# Editing an antibody against a Vibrionaceae iron-hydroxamate transport protein

The target is the periplasmic component of an ABC-type Fe3+-hydroxamate transport system from Vibrionaceae: MNKLALSAVAAAVALSAAVPAHAATLFGVKVGADAWFNDAKVNDSRSESDSNTSGSYYVAFEHFVPLVPNFRLRYTDVDNGIVSFGQTEYTAYYEILDNDAVAFDIGVTMSKFNSGKFDGQSFSEWQPNLYGNVELGIPMTPLSLFGDLNFGNYDSTSTVDGQAGVKWSIPLVAADLNLRAGYRVMDYDFDFIKGDGEFFADGWFIGAEIDI

The starting antibody Fv, numbered sequentially along each chain: VH: EVQLQESGPSLVKPSQTLSLTCSVTGDSITSRRRSWIRKFPGNKLEYMGYISRAGVPKYHPSLKSRISITRDTSKNQYYLQLNSVTTEDTATYYCARNPLDYWGQGTSVTVSS VL: DIVLTQSPATLSVTPGDSVSLSCRASQSVDKYLHWYQQKSHESPRLLIKYATELVSGIPSRFSGSGSGTDFTLSINSVETEDFGMYFCQQTYERPSTFGGGTKLEIK

Here is the predicted structure of the unmutated complex.
């Protein structure tokens, strides 16, 4: 687990607890965790699919100050025995639409791959991505559909990390509890890896999010 | 069963653009990397490049300035475009699925005035 | 670019002989070396991947060995359908490259 991501989550929780109730309407904080049940393929048919459970953790800080982007930090730990890495994503984004029926965000993500191993090769690399997110509320229900994508092609390395699913919003006293389930795909082609640096993982996930 | 088939012109004039189509059946073109390979007279094989599952192409450095590999997922086809051809581009062109386990039958292309 | 040198250029044998075909790389390609067969008027066929892994559907008389720079494709008891061209390919470094081929022909 990335100590930076843990520190960021702790800081976000502490900041949320310090915000007065009337000031909380000016800022939003989201803290979440996902369990991602995935099968991975390395270099096409080189590796057998290995069932794996990956943890993903994030914190987002949202505000409505014009021209200043929102920020998300997400960490995903991947280890299928042949390929392993910690992925830390630093996302800056704008809310293009944000109403009860539709939410649409656009931004950029800088991804850092930490302590990477790929078939015996060590790596640590940065990857820039474009970020997008869409949420569609289902009328007359606490349910919404969502999808997000980080897509990058830099220095001959291409990365696609996308997910889609359903979110169930449960109001609590001081926050909303969002229960999430869906499907996530990572499709990476690492140019800095000798041989074929292809990593593909997909599977369903469940998660919980506190929206303050 | 997976099948790949190349189609396109058999004769192209120098300085023109060579355009080839690979039609795929029995498999989605987004399931694997999709490659173009050519075989010169004299049995020399050259790996020209591929398009990834995400639709991102990678090219042989010597061809990078004049090659384009694209796809149309709704037609389950992918394409090769080679600009500014010369007689040295005369070859049999193959499309193939990575790890090159299925190949098309090949299409012979002659570049001649 | 990594150069793959195949030897011999031509190998003449009678059916039933056992043969070995060589592929030598100009630098280490680890295990990222693959073997193909191409018969006259046919497309190449993948035989061996990652130096030693026999592809499903390929007869067990074919085998691969080696790592690093020196690789061998072996055919135990050559059959008449085995005559044709054999190529090696490395996928260790971009661009991927092929060897010049070995022609296996009937004596």
């Amino acid at each position: 687990m990335n100590k930076l991501a843990l520190s960021a989550v702790a800081a976000a929780v502490a900041l949320s607890a310090a915000v007065p109730a009337h000031a909380a309407t000016l800022f939003g904080v989201k803290v979440g965790a996902d369990a991602w049940f995935n099968d991975a393929k390395v270099n096409d048919s080189r590796s057998e699919s290995d069932s794996n459970t990956s943890g993903s953790y994030y914190v987002a800080f949202e505000h409505f100050v014009p021209l200043v982007p929102n920020f998300r930090l997400r960490y995903t730990d991947v280890d299928n025995g042949i390929v392993s890495f910690g992925q830390t994503e630093y996302t800056a984004y704008y809310e293009i639409l944000d109403n009860d029926a539709v939410a649409f965000d656009i931004g950029v993500t800088m991804s850092k791959f930490n302590s990477g191993k790929f078939d015996g090769q060590s790596f640590s690399e940065w990857q820039p991505n474009l970020y997008g997110n869409v949420e569609l509320g289902i009328p007359m229900t606490p349910l919404s559909l969502f999808g997000d994508l980080n897509f990058g092609n830099y220095d001959s390395t291409s990365t696609v990390d996308g997910q889609a699913g359903v979110k169930w919003s449960i109001p609590l006293v001081a926050a909303d509890l969002n229960l999430r389930a869906g499907y996530r795909v990572m499709d990476y082609d690492f140019d800095f890896i000798k041989g074929d640096g292809e990593f593909f993982a997909d599977g369903w996930f469940i998660g919980a999010e506190i929206d303050i | 069963e997976v099948q790949l088939q190349e189609s396109g012109p058999s004769l192209v004039k120098p300085s023109q653009t060579l355009s080839l189509t690979c039609s795929v059946t029995g498999d989605s073109i987004t399931s694997r990397r999709r490659s173009w390979i050519r075989k010169f007279p004299g049995n020399k094989l050259e790996y020209m490049g591929y398009i990834s599952r995400a639709g991102v192409p990678k090219y042989h450095p010597s061809l990078k300035s004049r090659i384009s590999i694209t796809r149309d997922t709704s037609k389950n086809q992918y394409y090769l475009q080679l600009n500014s051809v010369t007689t040295e581009d005369t070859a049999t062109y193959y499309c193939a699925r990575n790890p090159l386990d299925y190949w098309g039958q090949g299409t012979s292309v002659t570049v001649s005035s | 670019d990594i150069v793959l040198t195949q030897s011999p250029a031509t190998l003449s044998v009678t059916p039933g002989d056992s043969v070995s075909l060589s592929c030598r790389a100009s630098q280490s390609v680890d295990k990222y070396l693959h073997w193909y067969q191409q018969k006259s008027h046919e497309s190449p066929r993948l035989l061996i991947k990652y130096a030693t892994e026999l592809v499903s559907g390929i007869p067990s008389r074919f085998s691969g060995s080696g790592s690093g720079t020196d690789f061998t494709l072996s055919i135990n008891s050559v059959e008449t359908e085995d005559f044709g061209m054999y190529f090696c390919q490395q996928t260790y470094e971009r661009p991927s490259t092929f060897g010049g081929g070995t022609k296996l022909e009937i004596k």

All structures and binding changes here are computed predictions, not laboratory measurements.

## CDR-H2 and the light-chain loops

Q: What do heavy Val56→Asn and light Tyr50→Trp do to the starting design?

A: They are predicted to be deleterious. Val56 rests against target Phe151 and Ser158, whereas the polar Asn meets Ser156 instead. Tyr50 only grazes the target, while Trp lies against target Asn43, Ser45 and Arg46. That gain may not offset the lost Phe151 contact and a broken salt bridge from light Arg94 to target Asp189. The start remains the current lead.

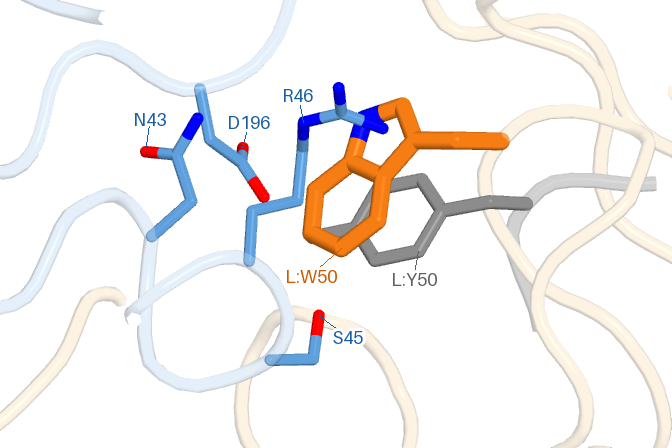
Light Tyr50→Trp near target Asn43, Ser45 and Arg46, with the old side chain gray, the new one orange and target residues blue. In every panel, a dashed line is a polar contact in that particular model; some don't hold up in repeat predictions, and the text doesn't count them.

Q: How does a mutant with heavy Tyr50→Arg, heavy Pro99→Asp, light Tyr32→Phe and light Tyr92→Arg fare?

A: It is far inferior by the score, and cannot be placed reliably. In the current lead, heavy Tyr50 hydrogen-bonds to target Asp189, light Tyr32 hydrogen-bonds to target Asp119, and light Tyr92 leans on target Lys194. Phe lacks the bonding hydroxyl, Arg92 may repel the lysine, and Asp99 would sit near target Asp44. Any of these could contribute.

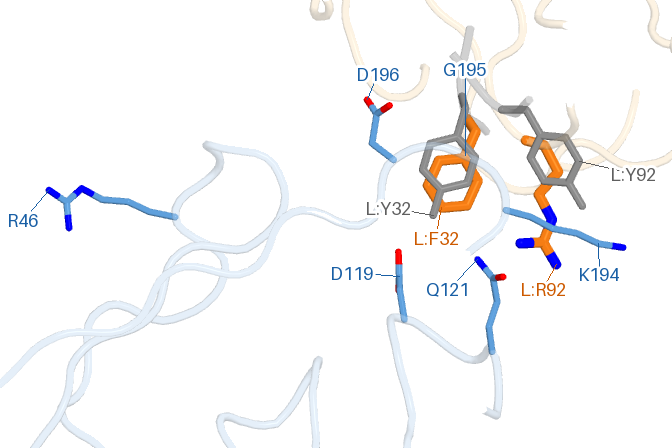
Light Tyr32→Phe and Tyr92→Arg near target Asp119, Lys194 and Gly195.

## Heavy position 53 and its surroundings

Q: What about heavy Arg53→Met with light Lys31→Trp, Tyr32→Glu and Tyr50→Asp?

A: A strongly deleterious effect is predicted, with no dependable binding arrangement. Arg53 forms salt bridges with target Asp44, Asp187 and Glu198, and Lys31 pairs with target Asp119. The mutant removes both positive charges and adds negative ones, probably a poor match for this acidic surface.

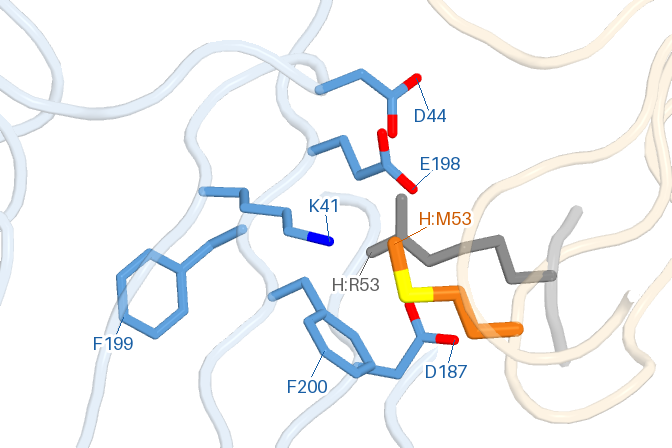
Heavy Arg53→Met among target Asp44, Asp187, Glu198 and Phe200.

Q: What follows from heavy Arg53→Lys with light Tyr32→Glu, Glu53→Arg and Tyr92→Arg?

A: This mutant is much inferior by the score, and its placement is uncertain. Lys retains Arg53's charge but lacks its broad guanidinium group. Glu32 would put an acid where tyrosine bonds to target Asp119, and Arg92 would face target Lys194. Light Glu53 has no lasting contact to lose. Lysine's own effect cannot be separated out.

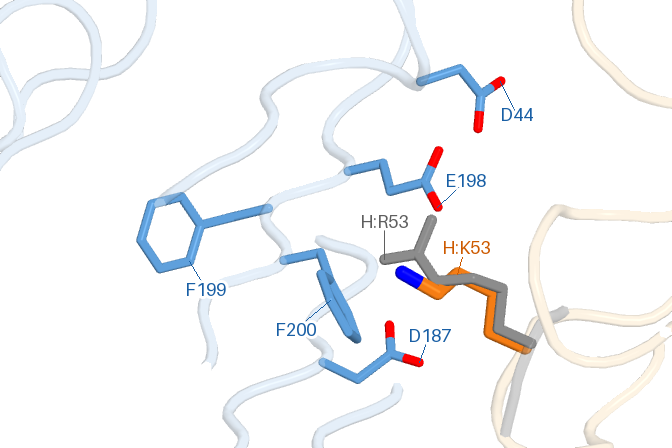
Heavy Arg53→Lys, overlaid on the current lead's pose, near target Asp44, Asp187 and Glu198.

Q: What happens with heavy Arg53→Gly and light Glu53→Gly?

A: The pair is predicted to be deleterious. Heavy Gly53 merely brushes target Asp187, giving up arginine's salt bridges and its contact with target Phe200, although heavy Pro99 now settles against target Asp44. Light position 53 has no stable contact either way, so the missing heavy side chain is the likelier cause. The start is still the current lead.

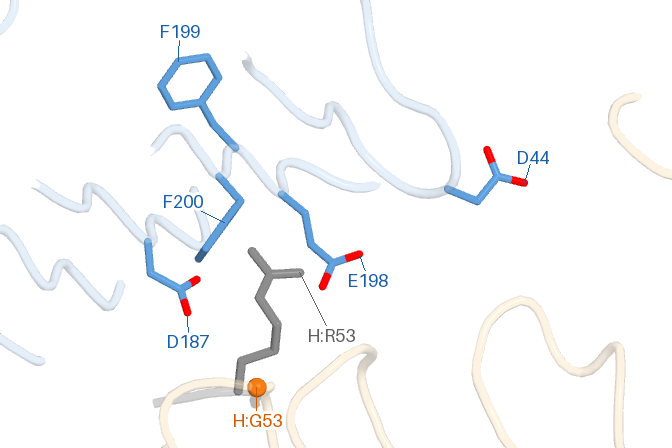
Heavy Arg53→Gly beside target Asp44, Asp187 and Phe200.

## CDR-H1 and CDR-L3

Q: How do heavy Arg33→Lys and light Tyr92→Thr compare with the current lead?

A: They are inferior by the score. Arg33 bridges target Asp189, Asp196 and Glu198, but Lys pairs with Asp191 instead. The smaller Thr92 hardly reaches target Lys194. The antibody shifts, gaining hydrogen bonds to target Gln121 and Gly195 while heavy Arg32, Tyr50 and Val56 lose contacts. Conserving a charge need not conserve its partners.

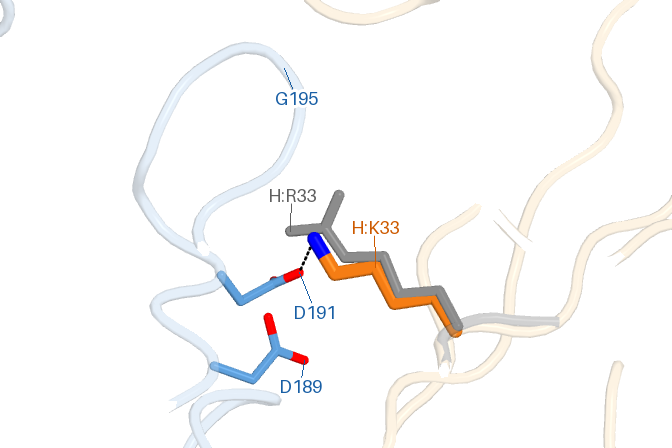
Heavy Arg33→Lys near target Asp189 and Asp191, with the old binder overlaid on the new pose.

Q: What is the effect of heavy Arg32→Asn, Arg33→Asn and Asn98→Ala with light Tyr32→Glu?

A: The prediction is severely deleterious, and no trustworthy complex emerges. Arg32 lies against target Asp44, which Asn98 just skims. Short, neutral asparagines cannot reproduce the arginines' reach or Arg33's salt bridges, and light Glu32 may again repel target Asp119.

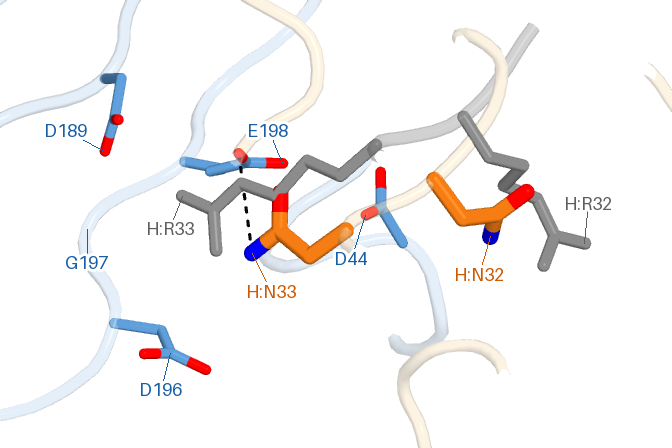
Heavy Arg32→Asn and Arg33→Asn near target Asp44, Asp196 and Glu198.

Q: And heavy Arg53→Ser with light Tyr50→Glu, Tyr92→Ala and Arg94→His?

A: By the score this mutant is far inferior, without a credible docking position. Ser and Ala strip away side chains that meet target Phe200 and Lys194, respectively. Mostly neutral His is unlikely to keep Arg94's salt bridges to target Asp189 and Asp191, and Glu50 adds an acid near target Asp196. The start remains the current lead.

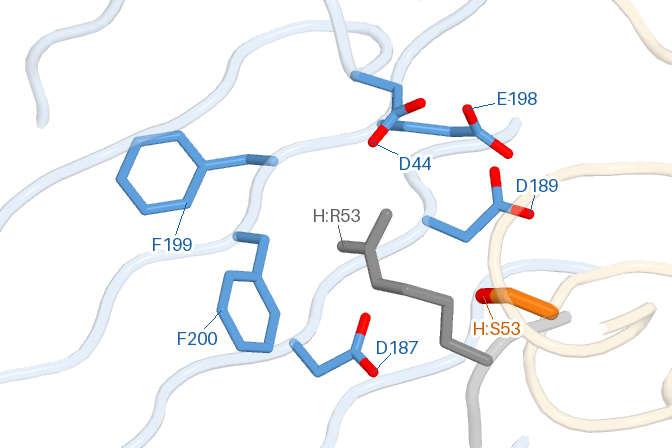
Heavy Arg53→Ser near target Asp187, Glu198 and Phe200.

## CDR-H2 and the target's strands

Q: What comes of heavy Arg53→Phe and Ala54→Leu?

A: They are predicted to be beneficial, and this mutant becomes the current lead. Phe53 gives up the salt bridges but spreads across target Lys41, Asp44, Asp187, Glu198 and Phe200. Ala54 meets only target Val160, whereas Leu also reaches Val185, Asp187 and Phe200, and its backbone hydrogen-bonds to Asp187. Heavy Ser31 and Ser52 gain hydrogen bonds, while heavy Val56 leaves target Phe151 and Ser158. Fuller coverage of the hydrophobic patch plausibly outweighs the losses.

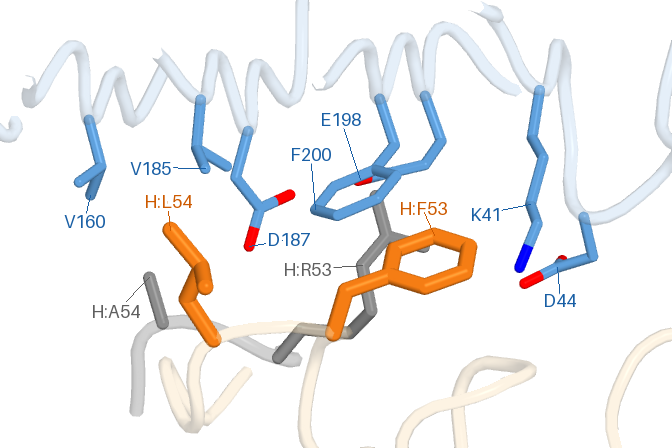
Heavy Arg53→Phe and Ala54→Leu with target Val160, Val185, Asp187 and Phe200.

Q: Where do heavy Arg33→Gly and Leu54→Glu take the design?

A: The result is far inferior by the score, with no reliable fit. Gly removes the side chain that now bridges target Asp44 and Asp196. Glu replaces leucine with a charge among hydrophobic residues and next to target Asp187, which is probably costly.

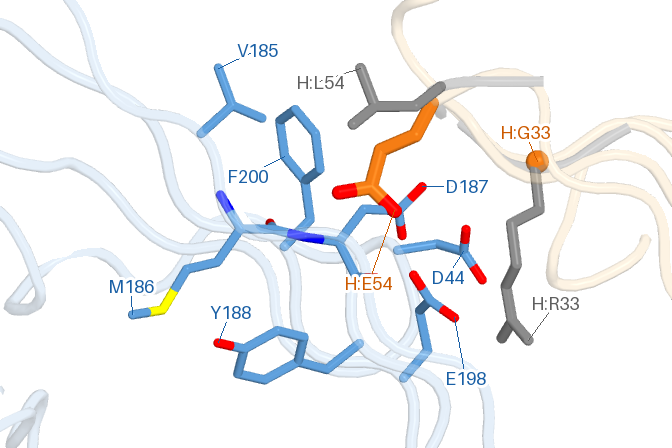
Heavy Leu54→Glu and Arg33→Gly, overlaid on the current lead's pose, near target Asp44, Val185, Asp187 and Phe200.

Q: How do heavy Arg33→Gln and Phe53→Leu turn out?

A: They are predicted to be strongly deleterious. Gln33 still contacts target Asp44 and hydrogen-bonds to Glu198, but forms no salt bridges. Leu53 retains only target Phe200 from phenylalanine's broad footprint. New bonds from heavy Tyr50 and light Arg94 to target Glu198 apparently do not compensate.

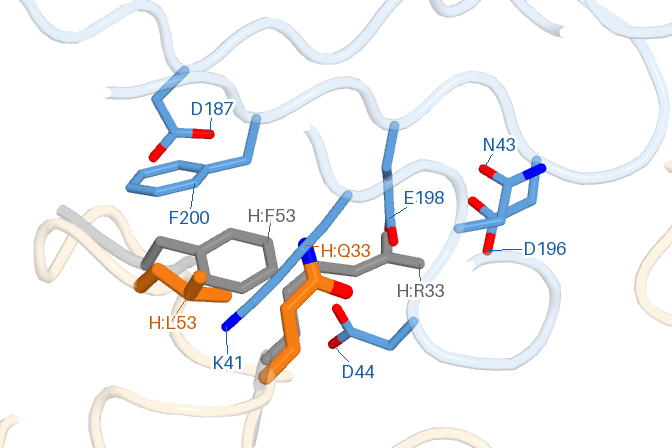
Heavy Phe53→Leu and Arg33→Gln near target Asp44, Glu198 and Phe200.

Q: What about heavy Tyr50→Leu and Leu54→Phe with light Tyr32→Leu and Tyr92→Pro?

A: This mutant is markedly inferior by the score, and its position cannot be trusted. Leu50 cannot hydrogen-bond to target Asp189, and Phe54 may crowd the patch that leucine fits. The light edits remove rings lying against target Gly195 and Lys194, and proline may distort the backbone that bonds to Gly195. The Phe53/Leu54 design remains the current lead.

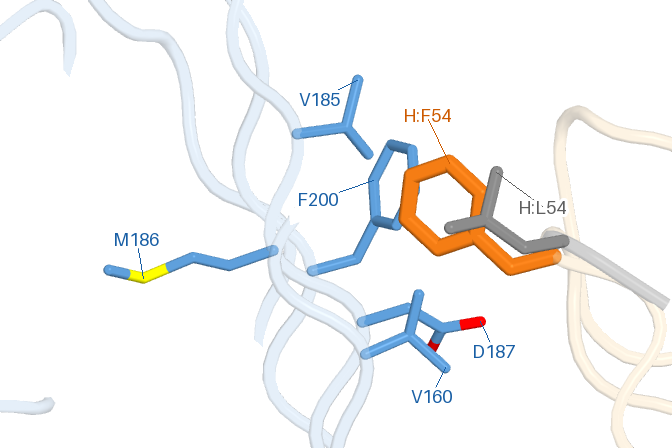
Heavy Leu54→Phe, overlaid on the current lead's pose, beside target Val160, Val185 and Phe200.

## Around target Asp44, Asp189 and Glu198

Q: What do heavy Tyr50→Trp and Asn98→Ile bring?

A: A beneficial effect is predicted, making this mutant the current lead. Trp50 trades tyrosine's hydrogen bond to target Asp189 for close contact with that residue, which heavy Lys58 no longer presses against. Ile98 sits against target Asp44, which Asn only skims. A snugger fit may explain the gain, though neither edit is tested alone.

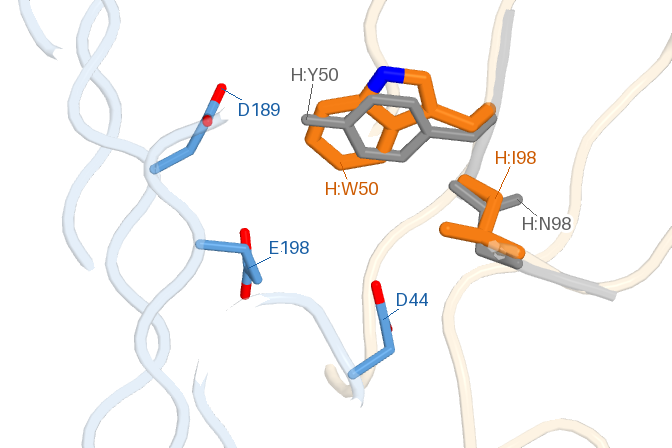
Heavy Tyr50→Trp and Asn98→Ile near target Asp44, Asp189 and Glu198.

Q: How does a mutant with heavy Arg33→Ser, Ser52→Leu, Phe53→Arg and Ile98→Asn compare?

A: It is superior by the score and becomes the current lead. Ser33 loses arginine's salt bridges but hydrogen-bonds to target Asp44. The restored Arg53 forms a salt bridge with Asp44 and keeps contact with target Phe200. Leu52 exchanges a hydrogen bond to target Asp187 for contact with Glu198, to which heavy Trp50 now hydrogen-bonds. Asn98 again only grazes Asp44. Positions 33 and 53 may be trading the job of supplying positive charge there.

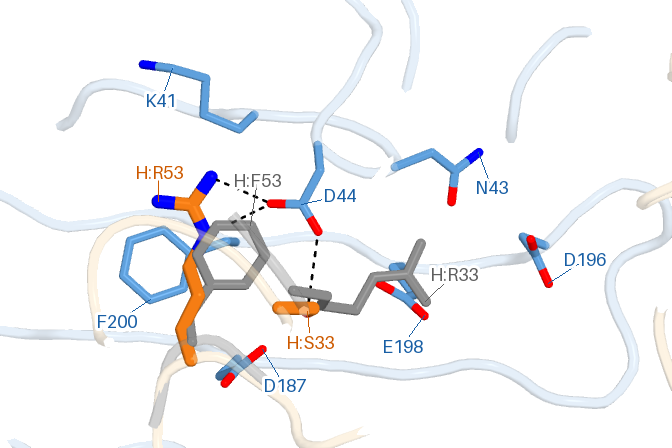
Heavy Phe53→Arg and Arg33→Ser near target Asp44, Asp187, Glu198 and Phe200.

Q: What results from heavy Arg53→Leu and light Arg94→Glu?

A: The pair is predicted to be highly deleterious, leaving the arrangement unresolved. Leu53 cannot form the salt bridge to target Asp44. Arg94 now engages target Asp189, Asp191, Asp196 and Glu198, so Glu would probably turn attraction into repulsion.

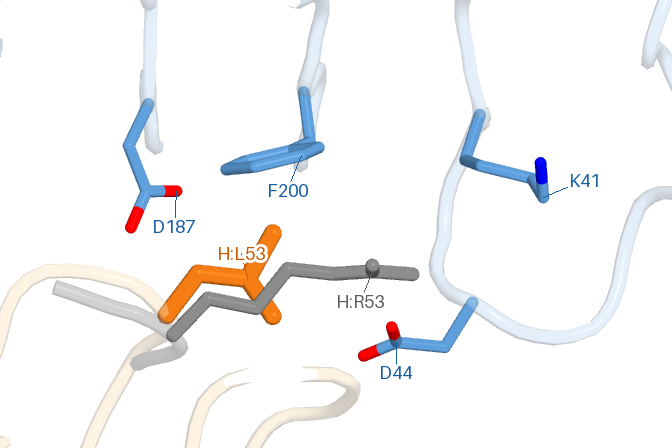
Heavy Arg53→Leu, overlaid on the current lead's pose, near target Asp44, Asp187 and Phe200.

Q: And heavy Arg32→Lys, Leu52→His and Lys58→Asn with light Tyr92→Glu?

A: The mutant is far inferior by the score and has no convincing placement, so the current lead stands. Lys58 hydrogen-bonds to target Ser156 and Ser158 and pairs with Asp189, a role Asn is probably too short and neutral to fill. The other edits alter side chains resting on target Asp44, Glu198 and Lys194, so the cause is not isolated.

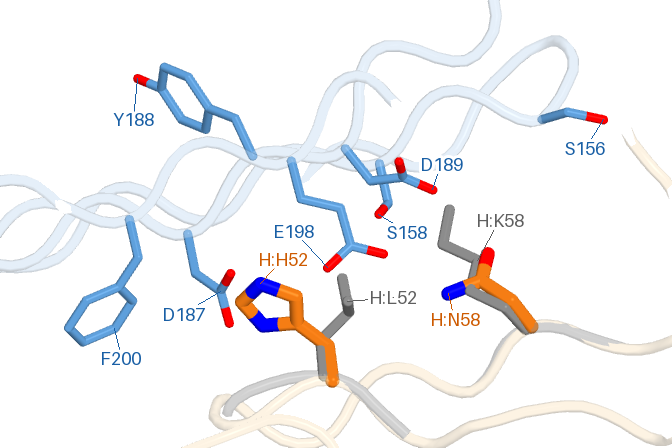
Heavy Leu52→His and Lys58→Asn, overlaid on the current lead's pose, near target Ser156, Asp189 and Glu198.

## The whole interface

The best design overall carries heavy Arg33→Ser, Tyr50→Trp, Ser52→Leu and Ala54→Leu, with the light chain unchanged. It is far superior to the start by the score, and its interface is predicted with confidence.

Its sequence is: VH: EVQLQESGPSLVKPSQTLSLTCSVTGDSITSRSRSWIRKFPGNKLEYMGWILRLGVPKYHPSLKSRISITRDTSKNQYYLQLNSVTTEDTATYYCARNPLDYWGQGTSVTVSS VL: DIVLTQSPATLSVTPGDSVSLSCRASQSVDKYLHWYQQKSHESPRLLIKYATELVSGIPSRFSGSGSGTDFTLSINSVETEDFGMYFCQQTYERPSTFGGGTKLEIK

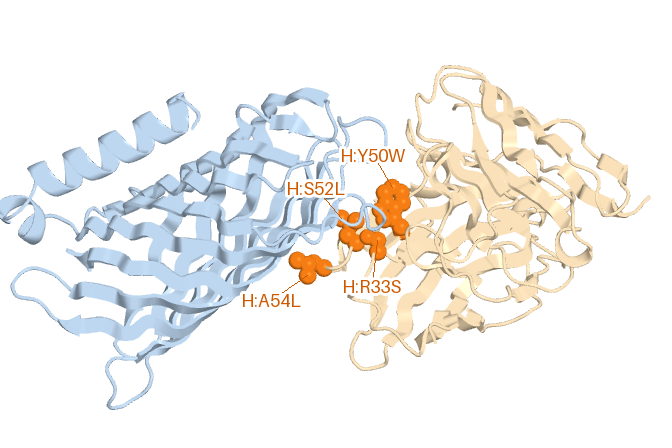
The final complex, with the target pale blue, the binder pale orange and side chains that differ from the start as orange spheres.

The predictions favor positive charge aimed at the target's acids: heavy Arg53 at Asp44, heavy Lys58 at Asp189, light Lys31 at Asp119, and light Arg94 among Asp189, Asp191, Asp196 and Glu198. Heavy position 53 seems to need a large, broad side chain, Arg or, alongside Arg33 and Leu54, Phe. Heavy position 33 can be a small hydrogen-bonding Ser in the design with Arg53 and Leu52.

They also favor nonpolar bulk in CDR-H2, with Leu54 on target Val160, Val185 and Phe200, and Trp50 and Leu52 beside target Glu198. Light Tyr32 and Tyr92 hold the target's Asp119, Lys194 and Gly195, and light Glu93 suits target Lys194.

The predictions argue against new acids facing the acidic surface, charge at heavy position 54, small residues at heavy position 53, and replacing those light-chain tyrosines. Because every mutant combines edits, these preferences are inferences about individual positions.